# Nanobody mutations at the surface of a UPF0033 domain

The target was a bacterial UPF0033 domain-containing protein.

Target sequence: MASDSEVDVGEMGCGELIITLMRAMKPLKTGQVLKVRALDPGAFADIPAWCKMRGYELLAVPGKGNNDRYYIKKR

Starting nanobody, numbered sequentially along the chain: QVQLVESGGGSVQAGGSLRLSCAASGSLSNFLALAWFRQAPGKGREGVAVIRKSTYYADAVKGRFTISQDNAKNTLYLQMNSLKPEDTAMYYCAASHIYHKNNPFLGLEAYDYWGQGTQVTVSS

In silico complex, binder last:
Amino acid sequence: MASDSEVDVGEMGCGELIITLMRAMKPLKTGQVLKVRALDPGAFADIPAWCKMRGYELLAVPGKGNNDRYYIKKR
Amino acid sequence: QVQLVESGGGSVQAGGSLRLSCAASGSLSNFLALAWFRQAPGKGREGVAVIRKSTYYADAVKGRFTISQDNAKNTLYLQMNSLKPEDTAMYYCAASHIYHKNNPFLGLEAYDYWGQGTQVTVSS
Repeated sequence: MASDSEVDVGEMGCGELIITLMRAMKPLKTGQVLKVRALDPGAFADIPAWCKMRGYELLAVPGKGNNDRYYIKKR
Repeated sequence: QVQLVESGGGSVQAGGSLRLSCAASGSLSNFLALAWFRQAPGKGREGVAVIRKSTYYADAVKGRFTISQDNAKNTLYLQMNSLKPEDTAMYYCAASHIYHKNNPFLGLEAYDYWGQGTQVTVSS
């Protein structure tokens, strides 16, 4: 899946994760896609919740196995 | 939390060379961008070189400066050759977890970690 920007938050969780995602998303225009690498297990709950709160479209989440990527479209 | 400390600055005559180092207190491998910025007296902070998937340089330093990193030592380098008086500035290293395709240097706000700076002075 193509992306316009990427962010690697590694094992960041909670507030640091969300603040970093906010910084990465801020310069994107409507329709652009952010690729996120997030290793913290809490991200699987936190990122979808953040997308819902901000009105971003969550295009993909990590699947089974070692896939650790999320794709978020700015609307 | 990562701390960045620059070293290697100093005074040099025009045409000379300096190598700046930026030691990190933690791993650099989690950052998508590592960069050098500089700030001359009375001017804003400007990008000099950034290393991400590829390296990018400001036009004013292309062919004279080389950015590199040694992940085993958690150190970022800037080799500066053919120095000019216009290169006189405080030099800062910076690191970002973010990469934007359309902005080679990222905006200053995208960099989460900054060093305290090291002075480079180039005399005629």

All structures were computed models, and the binding outcomes drawn from them were predictions, not measurements.

## I98V and K101Q

The candidate carrying I98V and K101Q was predicted to bind far more weakly than the starting nanobody, which remained the current lead. In the binder's CDR3, I98 had rested against target V7, R23 and A24, while K101 touched target D4 and paired with its backbone. The mutant could not be placed reliably. Valine may have filled the space less well, but neither mutation was tested alone.

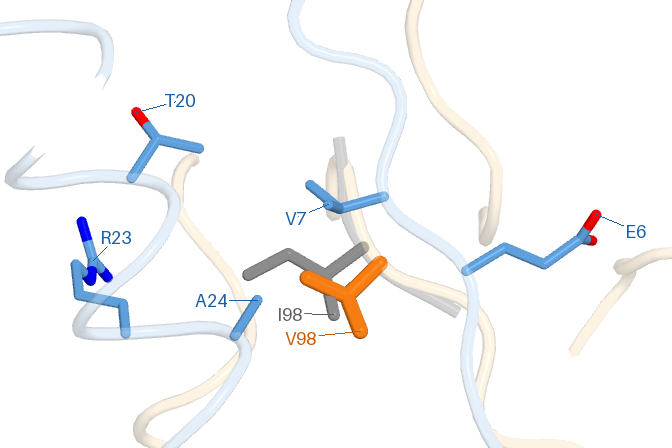
I98V near target E6, V7, T20, R23 and A24, with the old side chain gray, the new one orange and target residues blue. The close-ups each come from a single predicted structure, whose polar contacts are dashed; the text goes by what most predictions agree on, which may be fewer bonds.

## H97R and Y99F

With H97R and Y99F in CDR3, the nanobody was predicted to bind more tightly, and it became the current lead. Like histidine, R97 hydrogen-bonded to the backbone of target D8 and lay against M12. Binder F99 kept the main-chain bond to target E6 but lost the tyrosine's packing there. These contacts did not explain the gain, although arginine's positive charge may have suited the acidic surroundings.

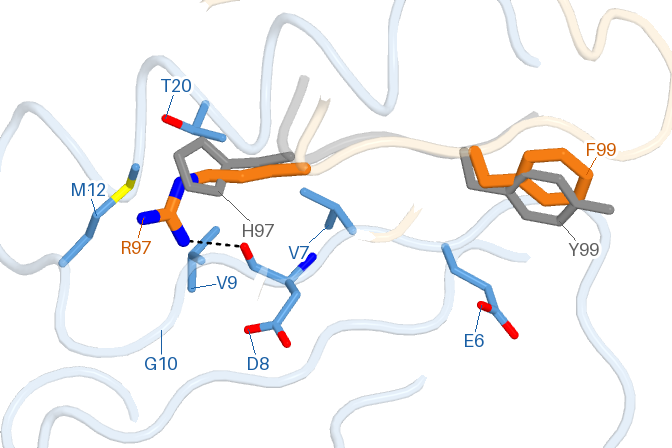
H97R and Y99F beside target E6, V7, D8 and M12.

## L32R and R97H

Predicted binding weakened with L32R and R97H, and neither was kept. In CDR1, L32 had covered target E6, V7 and D8, while binder R97 engaged D8 and M12. No dependable complex emerged. Because histidine had made the same contacts at position 97 in the starting design, suspicion fell partly on replacing a compact hydrophobic leucine with a long, charged arginine.

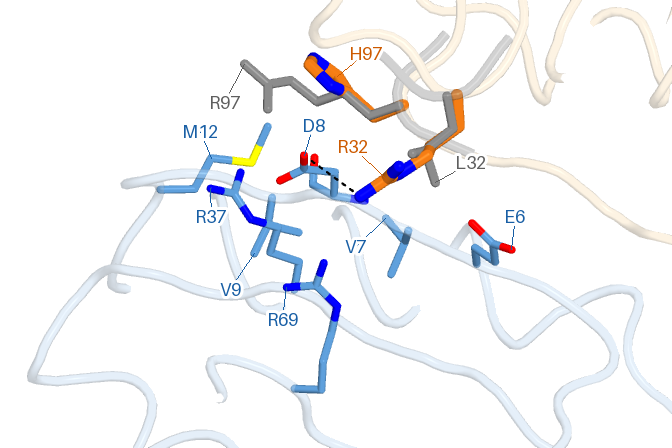
L32R and R97H with target E6, V7, D8, M12 and R37.

## H100N and D112L

The CDR3 pair H100N and D112L was predicted to tighten binding and was carried forward. H100 had hydrogen-bonded to target S5 and touched S5 and P27, whereas asparagine only packed against S5. Binder L112 gave up the aspartate's salt bridge to target R23 and found no lasting partner. Meanwhile, binder F99 gained a backbone hydrogen bond to target S5, so a better-seated main chain may have outweighed the side-chain losses.

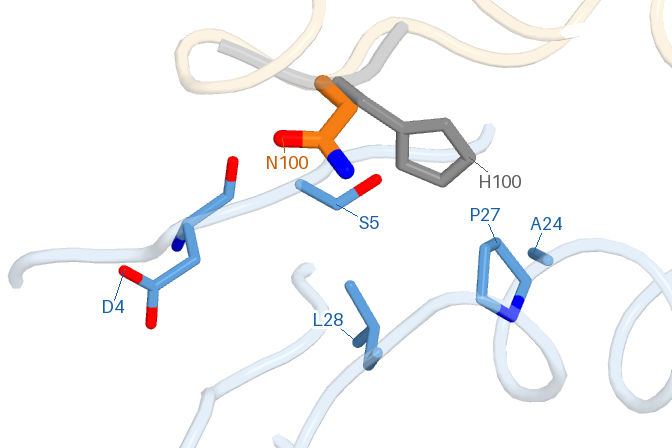
H100N among target D4, S5, A24, P27 and L28.

## L32D and K101R

A candidate with L32D and K101R was predicted to bind much more weakly than the current lead and was dropped. Binder L32 had lain over target E6, V7 and D8, and K101 had bonded to the backbones of target S3 and D4. The new arrangement was uncertain. Aspartate plausibly removed hydrophobic packing and set a negative charge beside two acidic residues, while arginine was a conservative replacement for lysine.

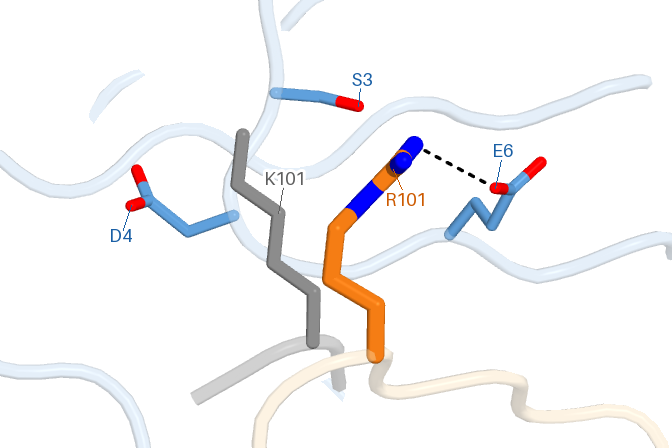
K101R next to target S3, D4 and E6.

## R52H and N100R

R52H with N100R gave weaker predicted binding, leaving the current lead in place. In CDR2, R52 had formed a salt bridge with target E6, which the shorter, largely neutral histidine only grazed. Binder R100 retained the contact with target S5 and reached P27 as well. Either the lost charge pair or the bulk at position 100 could have been responsible.

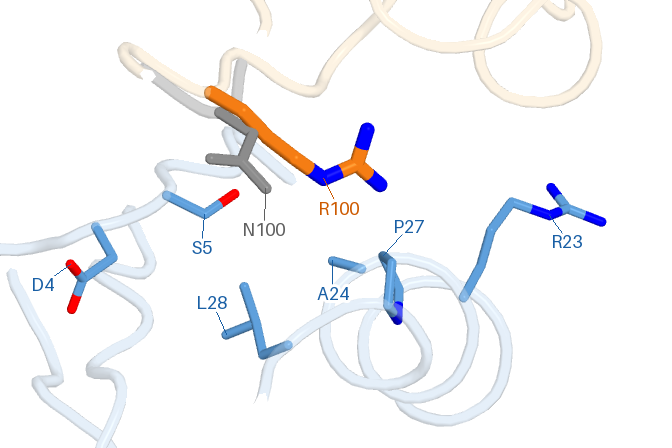
N100R near target S5, R23, A24 and P27.

## N30R and L32S

The CDR1 mutations N30R and L32S were predicted to weaken binding greatly and were discarded. N30 had leaned on target D8, next to the patch covered by binder L32, but the candidate had no trustworthy placement. Small, polar serine probably could not reproduce leucine's packing, though arginine at position 30 may also have interfered.

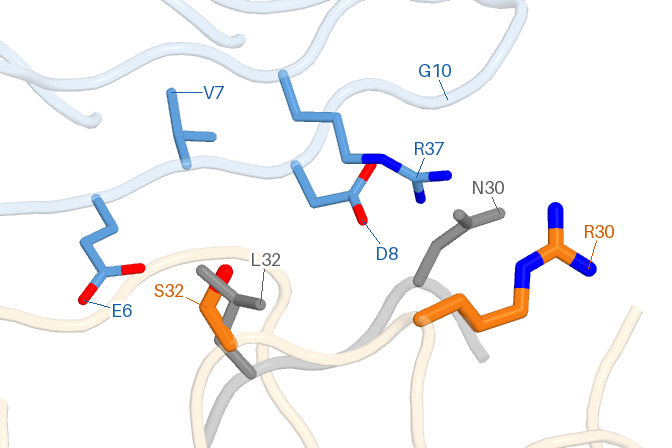
N30R and L32S with target E6, V7, D8, G10 and R37.

## F31L and K101R

Combining F31L and K101R produced a new current lead, predicted to bind more tightly. Neither residue at CDR1 position 31 made steady contact with the target. Binder R101 preserved the bonds to the backbones of target S3 and D4 but no longer packed against D4, so the contacts left the improvement unexplained. The tolerance of K101R here did suggest that L32D had caused the earlier loss.

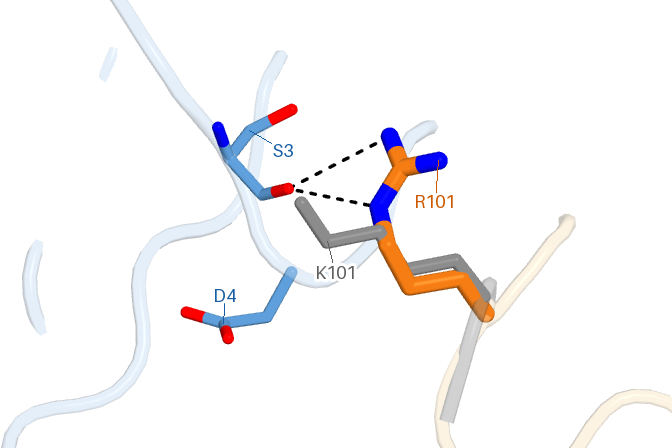
K101R alongside target S3 and D4.

## K53R and L112F

Predicted binding was essentially unchanged by K53R and L112F, so the current lead stood. In CDR2, R53 formed a salt bridge with target E6 where lysine had lacked a stable partner. Binder F112 settled against target T20 and R23, whereas leucine had only brushed R23. Additional contacts thus brought no evident advantage.

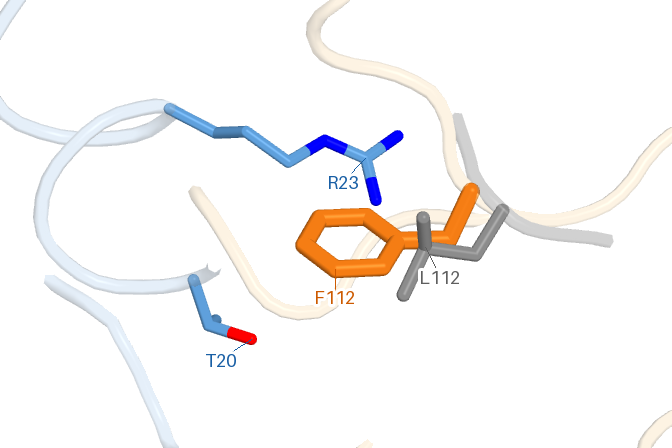
L112F beside target T20 and R23.

## F99Y and L112F

When F99Y accompanied L112F, the candidate was predicted to bind more weakly and was set aside. Binder Y99 kept both backbone bonds, to target S5 and E6, and F112 again reached target T20 and R23. Nothing in these contacts accounted for the decline.

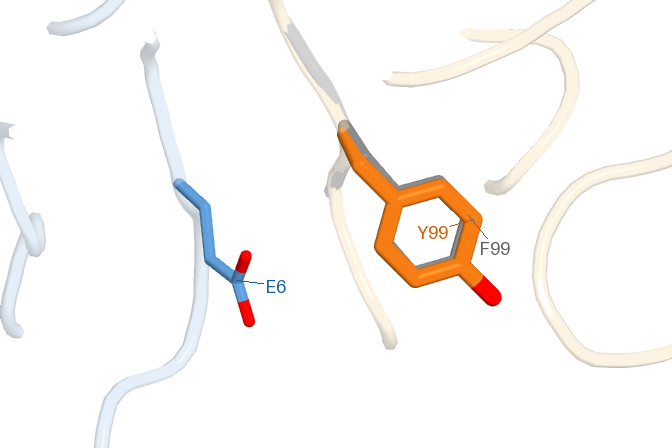
F99Y next to target E6.

## F99Y and N100H

Restoring two starting residues through F99Y and N100H left predicted binding about the same, and the current lead was retained. Position 99 lost its backbone bond to target S5 but kept the one to E6. Binder H100 added a hydrogen bond to target S5 and a contact with P27, which binder L106 now also touched. The two ways of engaging S5 may have been roughly equivalent.

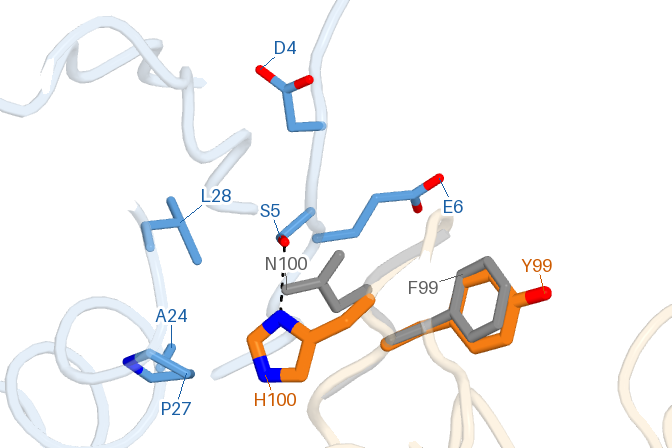
F99Y and N100H near target S5, E6, A24 and P27.

## R52Q and R101K

The candidate with R52Q and R101K was predicted to bind about as tightly as the current lead and was not adopted. Neutral Q52 lost the salt bridge to target E6. Binder K101 maintained the bonds to the backbones of target S3 and D4 and regained packing against D4. Either the bridge contributed little or the lysine compensated for it.

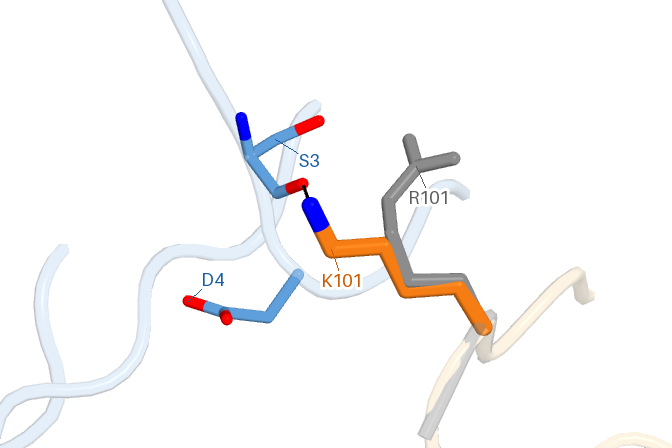
R101K with target S3 and D4.

## I98L and F99V

Weaker binding was predicted for I98L and F99V, which were not retained. Binder L98 still touched target V7 and A24 but lost R23, while V99 kept its backbone bonds and packed against target E6. Elsewhere, binder R101 gained contact with target D4, but R52 lost its bridge to target E6 and N100 its packing against target S5. Altered side-chain shape in CDR3 apparently shifted the fit beyond the mutated positions.

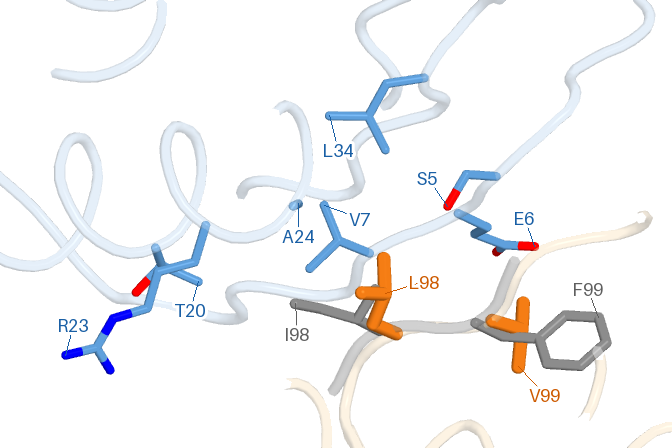
I98L and F99V among target S5, E6, V7, R23 and A24.

## N30G and L32W

N30G and L32W together were predicted to make binding far weaker, and the current lead stayed. Binder N30 had hydrogen-bonded to target D8, and L32 had spanned target E6 to D8. The mutant yielded no convincing complex. Glycine removed a polar side chain, and tryptophan may have been too large for leucine's place, but their effects could not be separated.

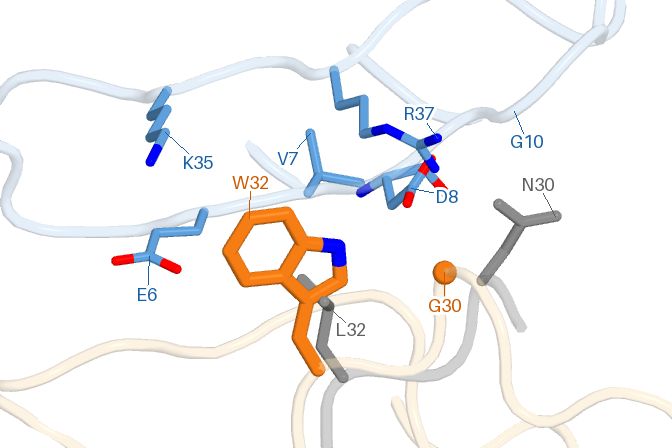
N30G and L32W near target E6, V7, D8, K35 and R37.

## N30K and R97Y

Bearing N30K and R97Y, the nanobody was predicted to bind much more weakly, so both were abandoned. In the current lead, N30 bonded to target D8, while R97 bonded to the backbones of target D8 and V9 and rested on M12. The candidate's position was unresolved. Lysine may not have matched asparagine's hydrogen-bond geometry, or rigid, neutral tyrosine may have been a poor substitute for arginine.

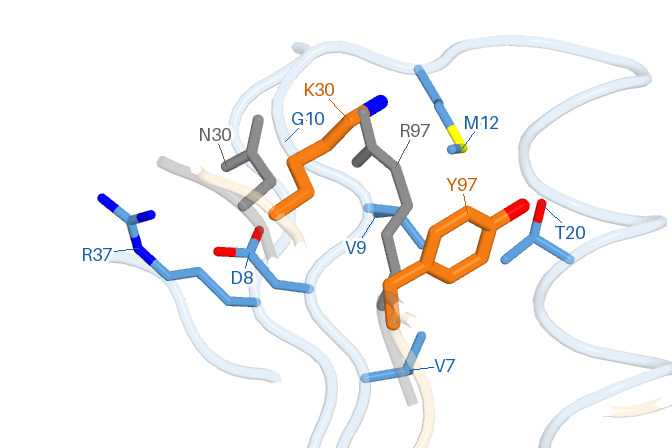
N30K and R97Y beside target D8, V9, G10 and M12.

## R52Q and K53R

Pairing R52Q with K53R gave a candidate predicted to bind more tightly, and it took over as the current lead. The salt bridge to target E6 moved from binder position 52 to 53, leaving Q52 without a steady contact, and binder R97 gained packing against target D8. Each mutation had previously appeared in a pair with no net effect. A single arginine at position 53 may have suited E6 better than the other arrangements.

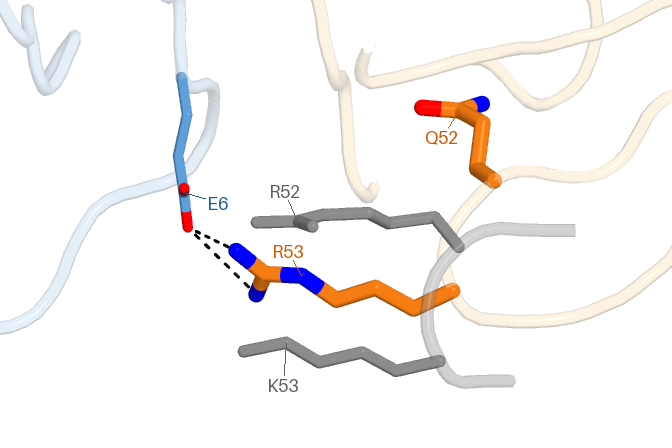
R52Q and K53R with target E6.

## R101Q and L112Y

Far weaker binding was predicted for R101Q and L112Y, and neither was carried forward. Binder Q101 only skimmed target S3 and D4, losing the bonds to their backbones. Y112 contacted target T20 as well as R23, but binder I98 lost its contact with R23, and R97 lost its bond to target V9. Removing a positive charge near acidic D4 may have loosened one end of the paired segment, while the bulky tyrosine may have disturbed the other.

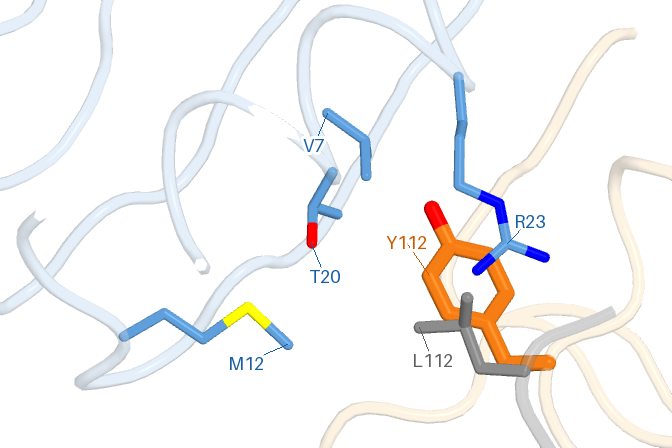
L112Y near target V7, M12, T20 and R23.

## The resulting nanobody

The best design overall combined F31L, R52Q, K53R, H97R, Y99F, H100N, K101R and D112L. It was predicted to bind far more tightly than the starting nanobody, and its interface was modeled with confidence.

Final sequence: QVQLVESGGGSVQAGGSLRLSCAASGSLSNLLALAWFRQAPGKGREGVAVIQRSTYYADAVKGRFTISQDNAKNTLYLQMNSLKPEDTAMYYCAASRIFNRNNPFLGLEAYLYWGQGTQVTVSS

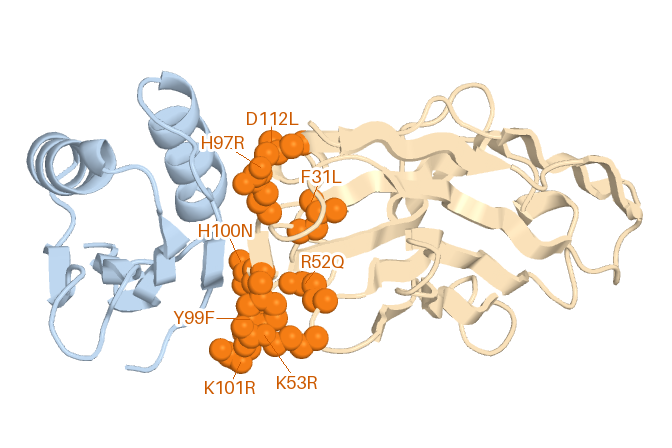
The whole final complex, with the target pale blue, the binder pale orange and the side chains that differ from the start as orange spheres.

## What the predictions favored

The modeled interface rested on binder residues 97 to 101, which ran along target S3 to V9 and were held largely by backbone hydrogen bonds. The predictions favored arginine at 97 beside target D8 and M12, and isoleucine at 98 against target V7, R23 and A24. At binder positions 99 and 100, phenylalanine with asparagine and tyrosine with histidine served about equally. Position 101 appeared to need arginine or lysine near target D4.

Around this core, the favored binder had asparagine at 30 to bond with target D8, leucine at 32 to cover target E6 to D8, and arginine at 53, accompanied by glutamine at 52, to pair with target E6. Leucine sufficed at 112 against target R23; candidates with aromatic residues there added contacts without improving predicted binding.

The changes to avoid were replacements of binder N30, L32 or I98, tyrosine at 97 and glutamine at 101. Every candidate containing one was predicted to bind more weakly, although the mutations came in pairs, so each single-position preference remained an inference.